Biochemist: The target is archease from the TACK group, with this sequence: MSTFYRILEHVSDAYVEVEGRSLEECFSKAGLAVVDIMVDLDSISPVSSVDVRVKGFDLYSLLYNFLEDVLVKVTSGEFLPCSMDVKISRDGESFVVDAKYYGESFVLGKHRAKVEVKAITYHLMEIVEKDDGCVVRFLLDL

The starting minibinder is: MKEIIEKIVKKLLRIFREIVKNNPDFDEDDLYAMIDIMREELRDFLKDNGINKYERYPRKAFRKLQEEAGRIFKELKQ

Predicted complex (target, then binder):
């Protein structure tokens, strides 16, 4: 191999932490963190909304599926959330998110793509509910 | 296209079921790790076959894979 250059290592993951006063606030902050990593959150205008319903067999899969819905919408340019209302409920033994995303579709020249996110992962995922709040941690594959 | 996706999902879940059955210490951390692995396998399969993973049916297949894995785990460990 040549000795006149080096291959630099790049960070291939983003390890995110959010805090909130409730699990719903933590989900909302987590979703918006995914958006902001991919596109400047401040560039998105809340001119329209979309309703989203997501299920999981537990809280971890619920968080995964919720974050993936955000990832897919942003990656495709279909809808860029800048704020959202999140409600979490039970449907039998399943968990459900009913959310309303506020934002707009991708507009070339207005929104600039930042970091490509390949996938949500379960690796290092934590959901910690406390008496006075909640912490959510998750790792994005870049 | 739909049929080949259904085949790989069934294959992945069949293998997953056998792993859970044959590993008495299989826990939730193993479940999540296996879901990540199976989703990656499906993603690679779609790429190898020129299928856009963001289309409606592939997206439904990813969700079904995860849902069925969770169901199988609860069935065999409860």
């Amino acid at each position: 191999m040549s000795t006149f250059y080096r291959i630099l290592e790049h960070v291939s993951d983003a390890y995110v932490e959010v805090e909130g006063r409730s699990l719903e606030e933590c989900f909302s902050k987590a979703g918006l963190a995914v958006v902001d990593i991919m596109v400047d959150l401040d560039s998105i205008s809340p001119v329209s909304s979309v309703d989203v319903r997501v299920k999981g067999f537990d809280l971890y899969s619920l968080l995964y599926n919720f974050l993936e819905d955000v990832l897919v919408k942003v990656t495709s340019g279909e809808f860029l959330p800048c704020s959202m209302d999140v409600k979490i409920s039970r449907d039998g033994e399943s968990f459900v998110v009913d959310a309303k995303y506020y934002g707009e579709s991708f507009v070339l020249g207005k929104h600039r793509a930042k970091v490509e996110v390949k996938a949500i992962t379960y690796h290092l995922m934590e959901i910690v509910e406390k008496d006075d709040g909640c912490v959510v941690r998750f790792l994005l594959d870049l | 296209m739909k049929e080949i996706i259904e085949k790989i999902v069934k294959k992945l879940l069949r293998i997953f079921r056998e792993i859970v059955k044959n590993n008495p210490d299989f826990d939730e951390d193993d479940l999540y790790a296996m879901i990540d692995i199976m989703r990656e396998e499906l993603r690679d399969f779609l790429k190898d076959n020129g299928i856009n993973k963001y289309e409606r049916y592939p997206r439904k297949a990813f969700r079904k894979l995860q849902e069925e894995a969770g169901r199988i785990f609860k069935e065999l460990k409860q």

Structural biologist: All structures and effects on binding here are computed, not measured, and reflect how a structure prediction model rates each interface.

Biochemist: The first round combines D36S, R39F and K74R in the binder. What happens?

Structural biologist: Together they are predicted to be harmless, with no gain, so the starting design remains the baseline. Ser36 gives up the aspartate's packing on target Thr121 and Tyr122 and its hydrogen bond to the Tyr122 backbone. Phe39 still lies against target Tyr64, but loses the arginine's hydrogen bond there and its salt bridge to Glu68. Arg74 adds a salt bridge to target Glu93, so gains may offset losses.

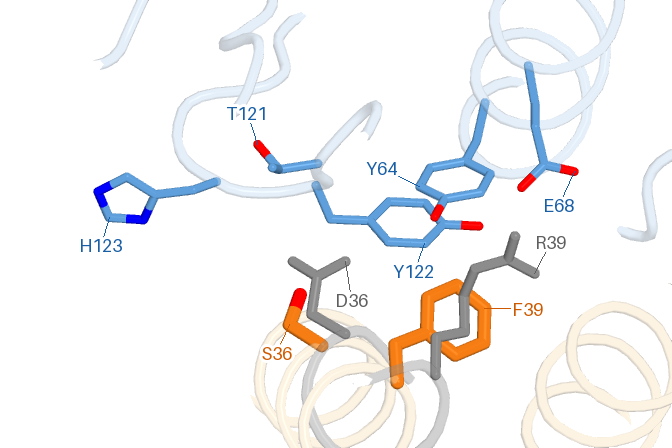
D36S and R39F near target Tyr64, Glu68, Thr121 and Tyr122, with old side chains gray, new ones orange and target residues blue. The close-ups each come from a single predicted structure, whose polar contacts are dashed; the discussion ignores those that don't recur across predictions.

Biochemist: What about Y32N with R59K?

Structural biologist: That scores far below the baseline and is dropped. Binder Tyr32, on helix 2, normally rests against target Asp58, Tyr60 and Tyr122 and hydrogen-bonds to Asp58, while binder Arg59 touches target Val72. The variant has no reliable placement on the target. Losing the broad ring seems the likelier cause, but the mutations are not separated.

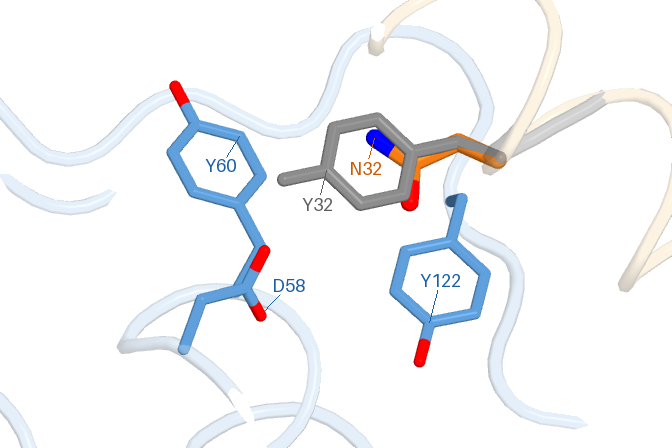
Y32N, overlaid on the earlier design's pose, beside target Asp58, Tyr60 and Tyr122.

Biochemist: And E28K with R59Q?

Structural biologist: This pair scores above the baseline and replaces it. Binder Glu28 had no lasting contact, whereas Lys28 forms a salt bridge with target Asp58. On helix 3, Gln59 only grazes target Glu68 and Val72, where arginine packed on the valine. Binder Lys74 also pairs with target Glu93. Better charge matching is plausible, though either mutation could contribute.

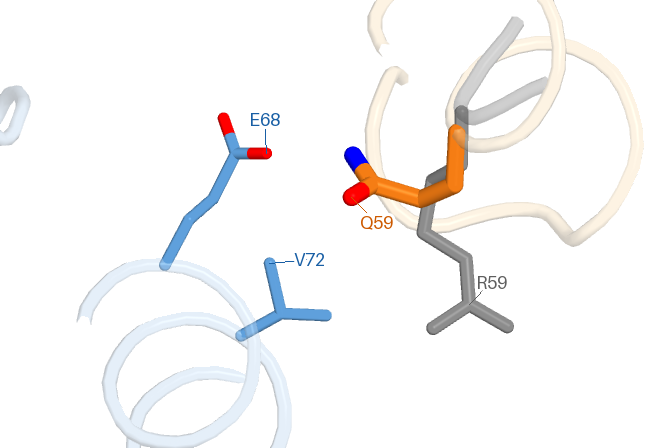
R59Q beside target Glu68 and Val72.

Biochemist: How does D36M do alone?

Structural biologist: It scores level with the baseline, so Asp36 stays. The methionine loses the hydrogen bond to the target's Tyr122 backbone but packs against Tyr64 as well as Thr121 and Tyr122. Nonpolar contact can apparently stand in for that bond.

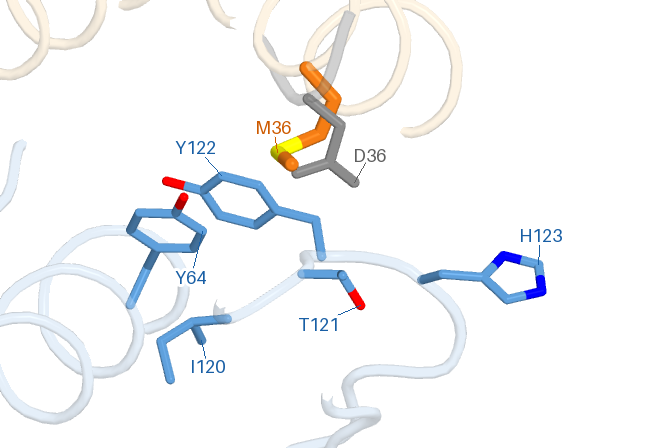
D36M among target Tyr64, Thr121, Tyr122 and His123.

Biochemist: Next are Q66K and G70L, both on helix 3.

Structural biologist: They are predicted to be harmful and are not kept. Binder Gln66 hydrogen-bonds to both Asn65 and Tyr122 of the target. Lysine keeps the Asn65 bond and reaches Glu68, but abandons Tyr122. Leu70 packs on target Phe57, which glycine hardly reached, while binder Ile35 loses that ring. The broken link to Tyr122 or crowding by leucine could be responsible.

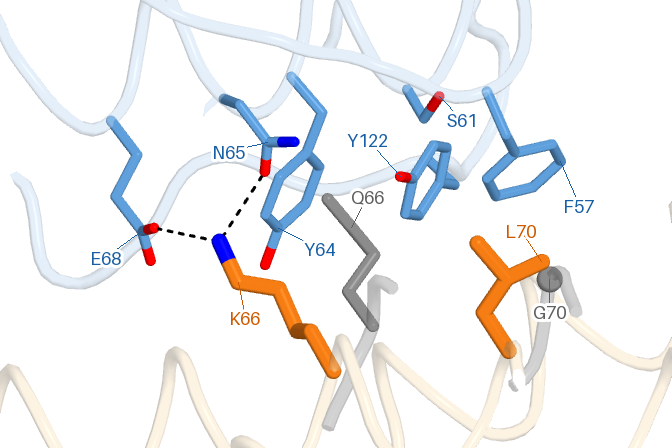
Q66K and G70L with target Phe57, Asn65, Glu68 and Tyr122.

Biochemist: What does Y54F do in the binder's loop?

Structural biologist: The prediction is essentially unchanged, and the baseline stands. Either ring lies against target Val72 and Thr75, suggesting that the hydroxyl adds little here.

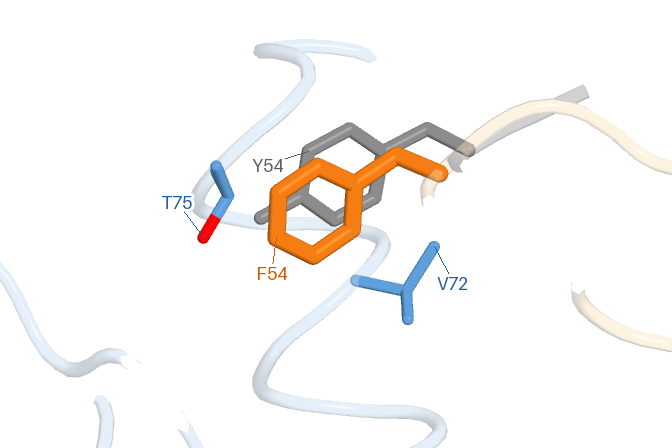
Y54F against target Val72 and Thr75.

Biochemist: Now R39F returns, this time with E55G.

Structural biologist: The combination is predicted to be helpful and becomes the baseline. Binder Phe39 again keeps the packing on target Tyr64 while shedding arginine's hydrogen bond and its salt bridge to Glu68. Loop position 55 makes no stable contact before or after. The contacts don't explain the gain. Ring-on-ring packing or a more flexible loop might matter, but R39F brought no net gain with its earlier partners.

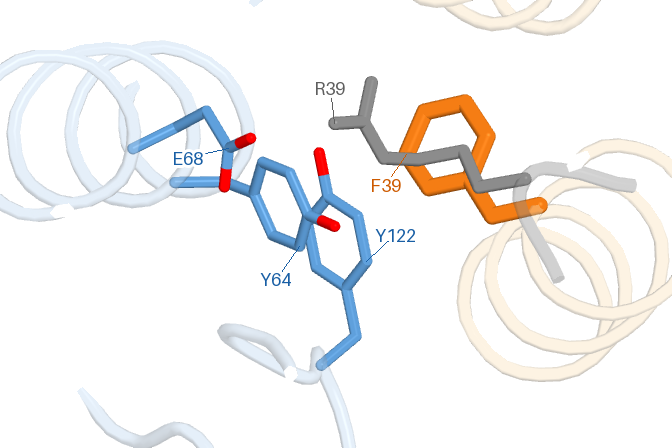
R39F near target Tyr64, Glu68 and Tyr122.

Biochemist: How do A33S and G70A fare?

Structural biologist: They score above the baseline, and both are carried forward. Binder position 33 stays clear of the target. Ala70 puts a methyl group against target Phe57, and binder Tyr32 now reaches that ring too. Alanine also suits a helix better than glycine. I infer that a small addition fits here, given that leucine was part of a losing pair, though Ser33 may contribute.

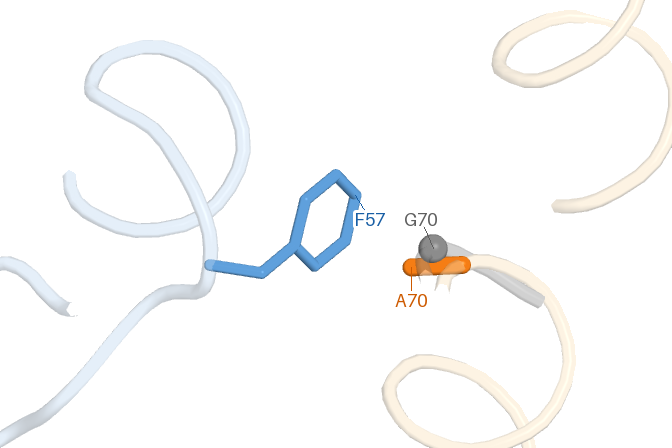
G70A beside target Phe57.

Biochemist: What follows from L31P with R43E?

Structural biologist: The design falls far below the baseline, with no dependable binding mode, and is discarded. Binder Leu31 packed on target Phe57, and proline both removes that side chain and tends to break helices. Binder Arg43 only brushed target Tyr64 and Ala119. I suspect the proline, although the charge reversal could also hurt.

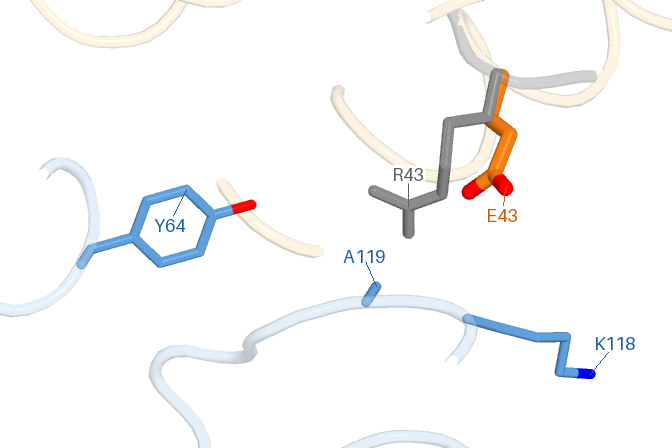
R43E near target Tyr64, Lys118 and Ala119.

Biochemist: And I35M together with Q66F?

Structural biologist: These are predicted to be very harmful, so neither is kept. Binder Met35 touches target Phe57 and Tyr122, just as isoleucine did. Phe66, however, cannot make glutamine's hydrogen bonds to target Asn65 and Tyr122. It moves from Phe57 to Tyr64, which binder Phe39 no longer contacts. Both pairs that replace Gln66 lose ground, hinting that its two-way hydrogen bonding matters.

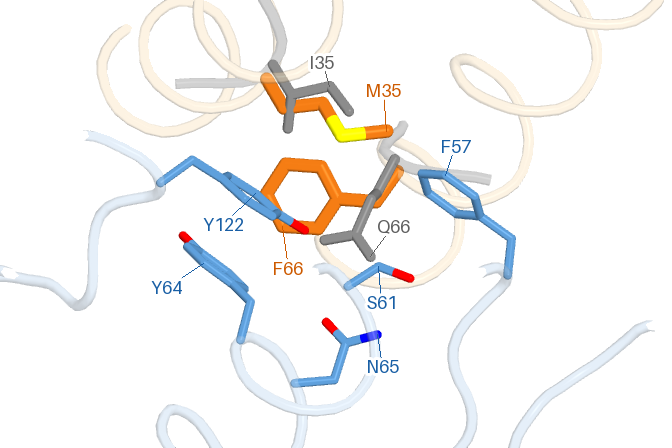
Q66F and I35M among target Phe57, Tyr64, Asn65 and Tyr122.

Biochemist: The next round brings I15E, Y54F and F62L.

Structural biologist: The trio scores above the baseline and takes its place. Binder Phe54 adds target Leu71 to its contacts with Val72 and Thr75. Leu62 just reaches target Glu68, where phenylalanine had no regular partner, and position 15 on helix 1 remains out of contact. Binder Arg43 gains bonds to target Tyr64 and Glu68, and binder Gln59 hydrogen-bonds to Glu68. Since Y54F alone was neutral earlier, the benefit probably involves its companions, perhaps through repacking around the smaller leucine.

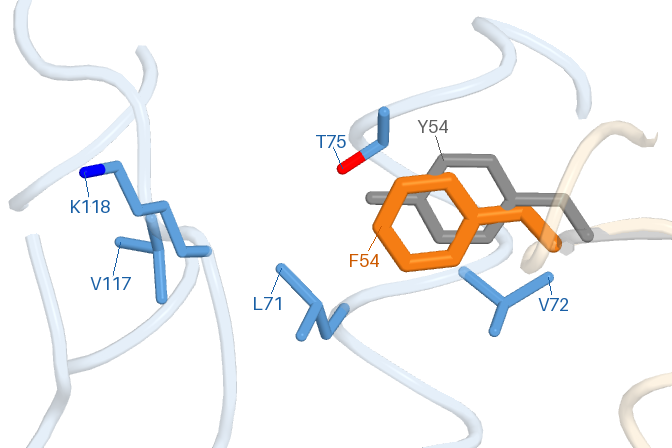
Y54F with target Leu71, Val72 and Thr75.

Biochemist: What is the result for D36N and F54M?

Structural biologist: It scores far below the baseline, which stays as it is. Binder Asn36 retains target Tyr122, but loses aspartate's packing on Thr121 and its hydrogen bond to the His123 backbone. Met54 holds only target Val72, giving up Leu71 and Thr75, and neighboring binder Lys53 loses its bond to the target's Lys118 backbone. Serine and methionine were tolerated at 36, so I lean toward the missing ring at 54 as the cause.

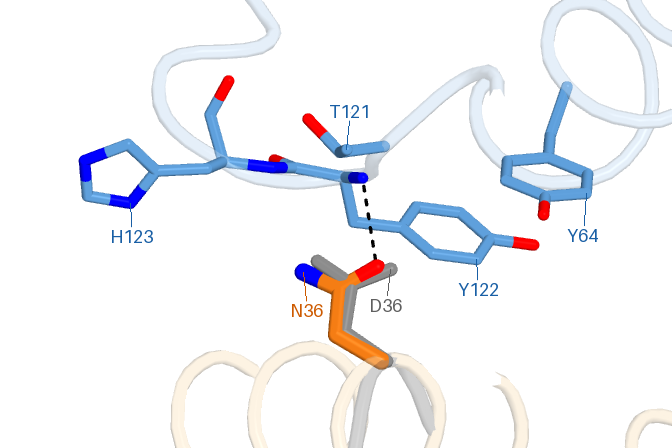
D36N near target Thr121, Tyr122 and His123.

Biochemist: How about F39W by itself?

Structural biologist: It is predicted to be helpful, and Trp39 joins the baseline. The tryptophan only skims target Tyr64 and Glu68, whereas phenylalanine packed on Tyr64, and binder Arg43 loses its bonds to both. But binder Leu62 now packs against those two target residues. The gain belongs to this mutation, yet may be indirect, with the larger ring settling its neighbor onto the target.

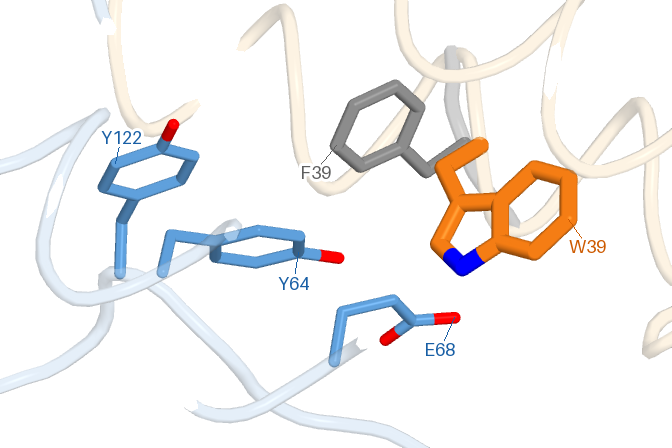
F39W near target Tyr64, Glu68 and Tyr122.

Biochemist: What do Q59R and R63S do?

Structural biologist: They score below the baseline and are set aside. Binder Arg59 keeps target Val72 but loses glutamine's hydrogen bond and packing with Glu68, forming no salt bridge despite the opposite charges. Binder Ser63 no longer reaches target Asn65, which arginine both packed against and hydrogen-bonded to. Either loss could account for the drop.

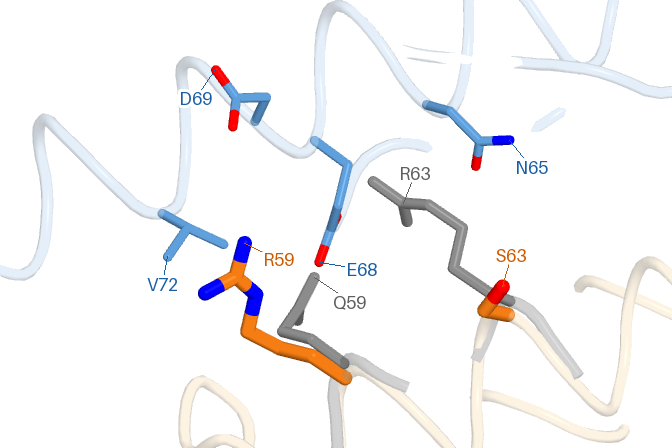
Q59R and R63S facing target Asn65, Glu68 and Val72.

Biochemist: Then comes Y32D with D36E.

Structural biologist: The predicted harm is large, the variant has no trustworthy pose, and the baseline holds. Binder Tyr32 had touched target Phe57, Asp58, Tyr60 and Tyr122. Aspartate removes that ring and would bring a negative charge near Asp58. Binder Glu36 may also be too long for aspartate's bonds to the target's Tyr122 and His123 backbone, so the blame could be shared.

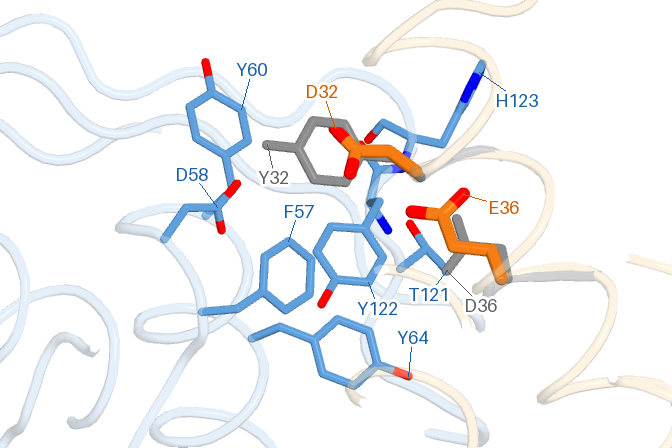
D36E and Y32D, overlaid on the earlier design's pose, near target Asp58, Tyr60, Tyr122 and His123.

Biochemist: What if R63S is paired with N49R?

Structural biologist: That is predicted to be harmless, without improving anything, and is not adopted. Binder position 49 has no persistent contact either way, and Ser63 again lets go of target Asn65. That contact looks dispensable, which points to Q59R as the likelier problem in the earlier pair.

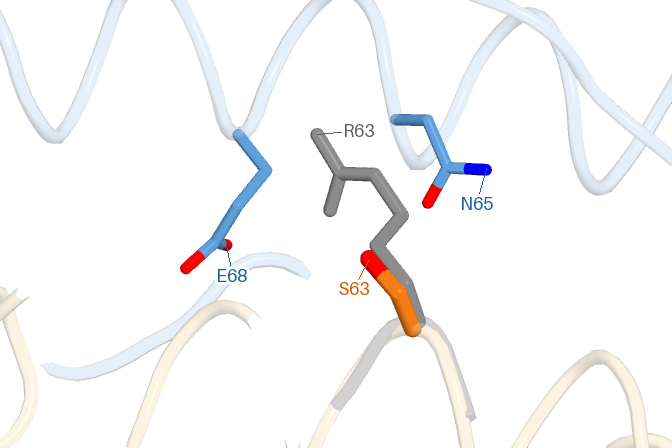
R63S near target Asn65 and Glu68.

Biochemist: And K28R with K53A?

Structural biologist: They score about the same as the baseline, so both lysines stay. Binder Arg28 preserves the salt bridge to target Asp58, suggesting that either positive side chain serves. Binder Ala53 loses the hydrogen bond to the target's Lys118 backbone at no evident cost.

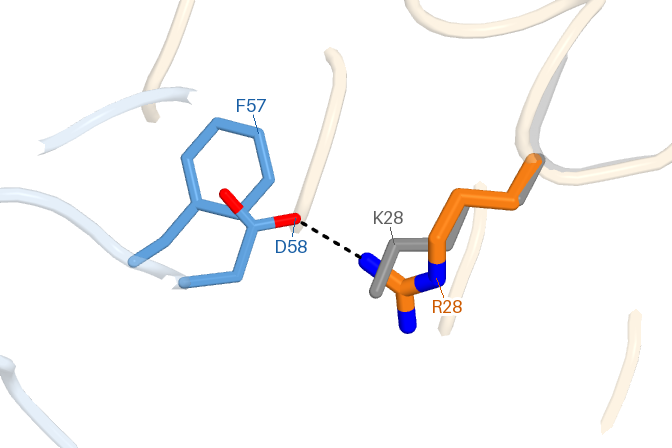
K28R beside target Phe57 and Asp58.

Biochemist: How does Y32L with R43Q turn out?

Structural biologist: Far below the baseline is where it scores, and it is rejected. Binder Leu32 still packs on target Phe57, Tyr60 and Tyr122, but loses tyrosine's packing and hydrogen bond with Asp58. Binder Arg43 had only fringe contacts with target Lys118, Ala119 and Asp141, and glutamine has none. Hydrophobic bulk alone seems insufficient at 32, although every replacement there came with another mutation.

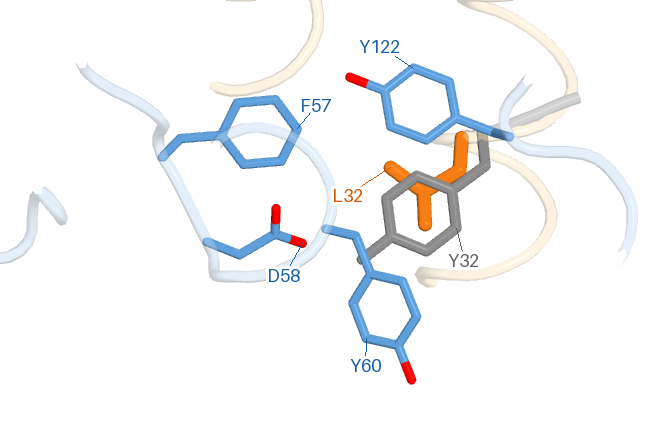
Y32L among target Phe57, Asp58, Tyr60 and Tyr122.

Biochemist: Which design is best overall?

Structural biologist: The baseline reached with F39W, which scores far above the start and has a confidently predicted interface. Relative to the start, it carries I15E, E28K, A33S, R39W, Y54F, E55G, R59Q, F62L and G70A.

Its sequence is: MKEIIEKIVKKLLREFREIVKNNPDFDKDDLYSMIDIMWEELRDFLKDNGINKFGRYPQKALRKLQEEAARIFKELKQ

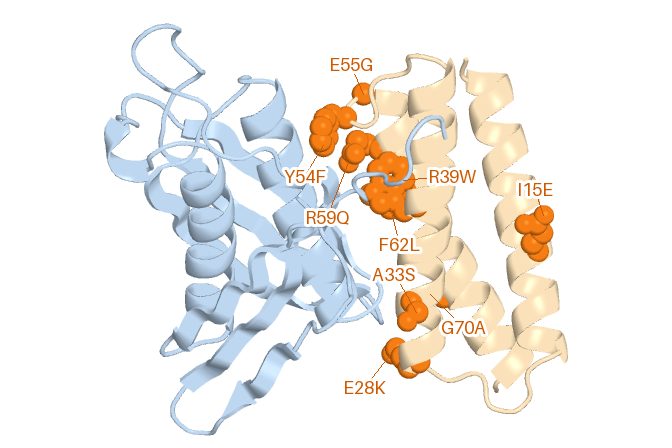
The final complex, with the target pale blue, the binder pale orange and side chains that differ from the start as orange spheres.

Biochemist: So what does this target want from a binder?

Structural biologist: The predictions favor close packing around target Phe57 and Tyr122, supplied by binder Leu31, Tyr32, Ile35 and a small Ala70. Tyrosine at 32 appears central, combining a broad ring with a hydrogen bond to target Asp58. They also favor a positive residue at 28 for that aspartate, and glutamine at 66 to link target Asn65 and Tyr122. Binder Lys74 supplies a partner for target Glu93.

Along the target's helix, they favor an aromatic ring at binder position 54 over Leu71, Val72 and Thr75, glutamine at 59 for Glu68, and leucine at 62 against Tyr64 and Glu68, with tryptophan at 39. Binder positions 53 and 63 look forgiving, and 36 accepts methionine as well as aspartate.

They argue against removing the rings at 32 or 54, replacing Gln66, putting proline in helix 2, or placing bulk at 70, though each warning comes from combined mutations. An added salt bridge is no guarantee of better predicted binding, especially when it costs an existing contact.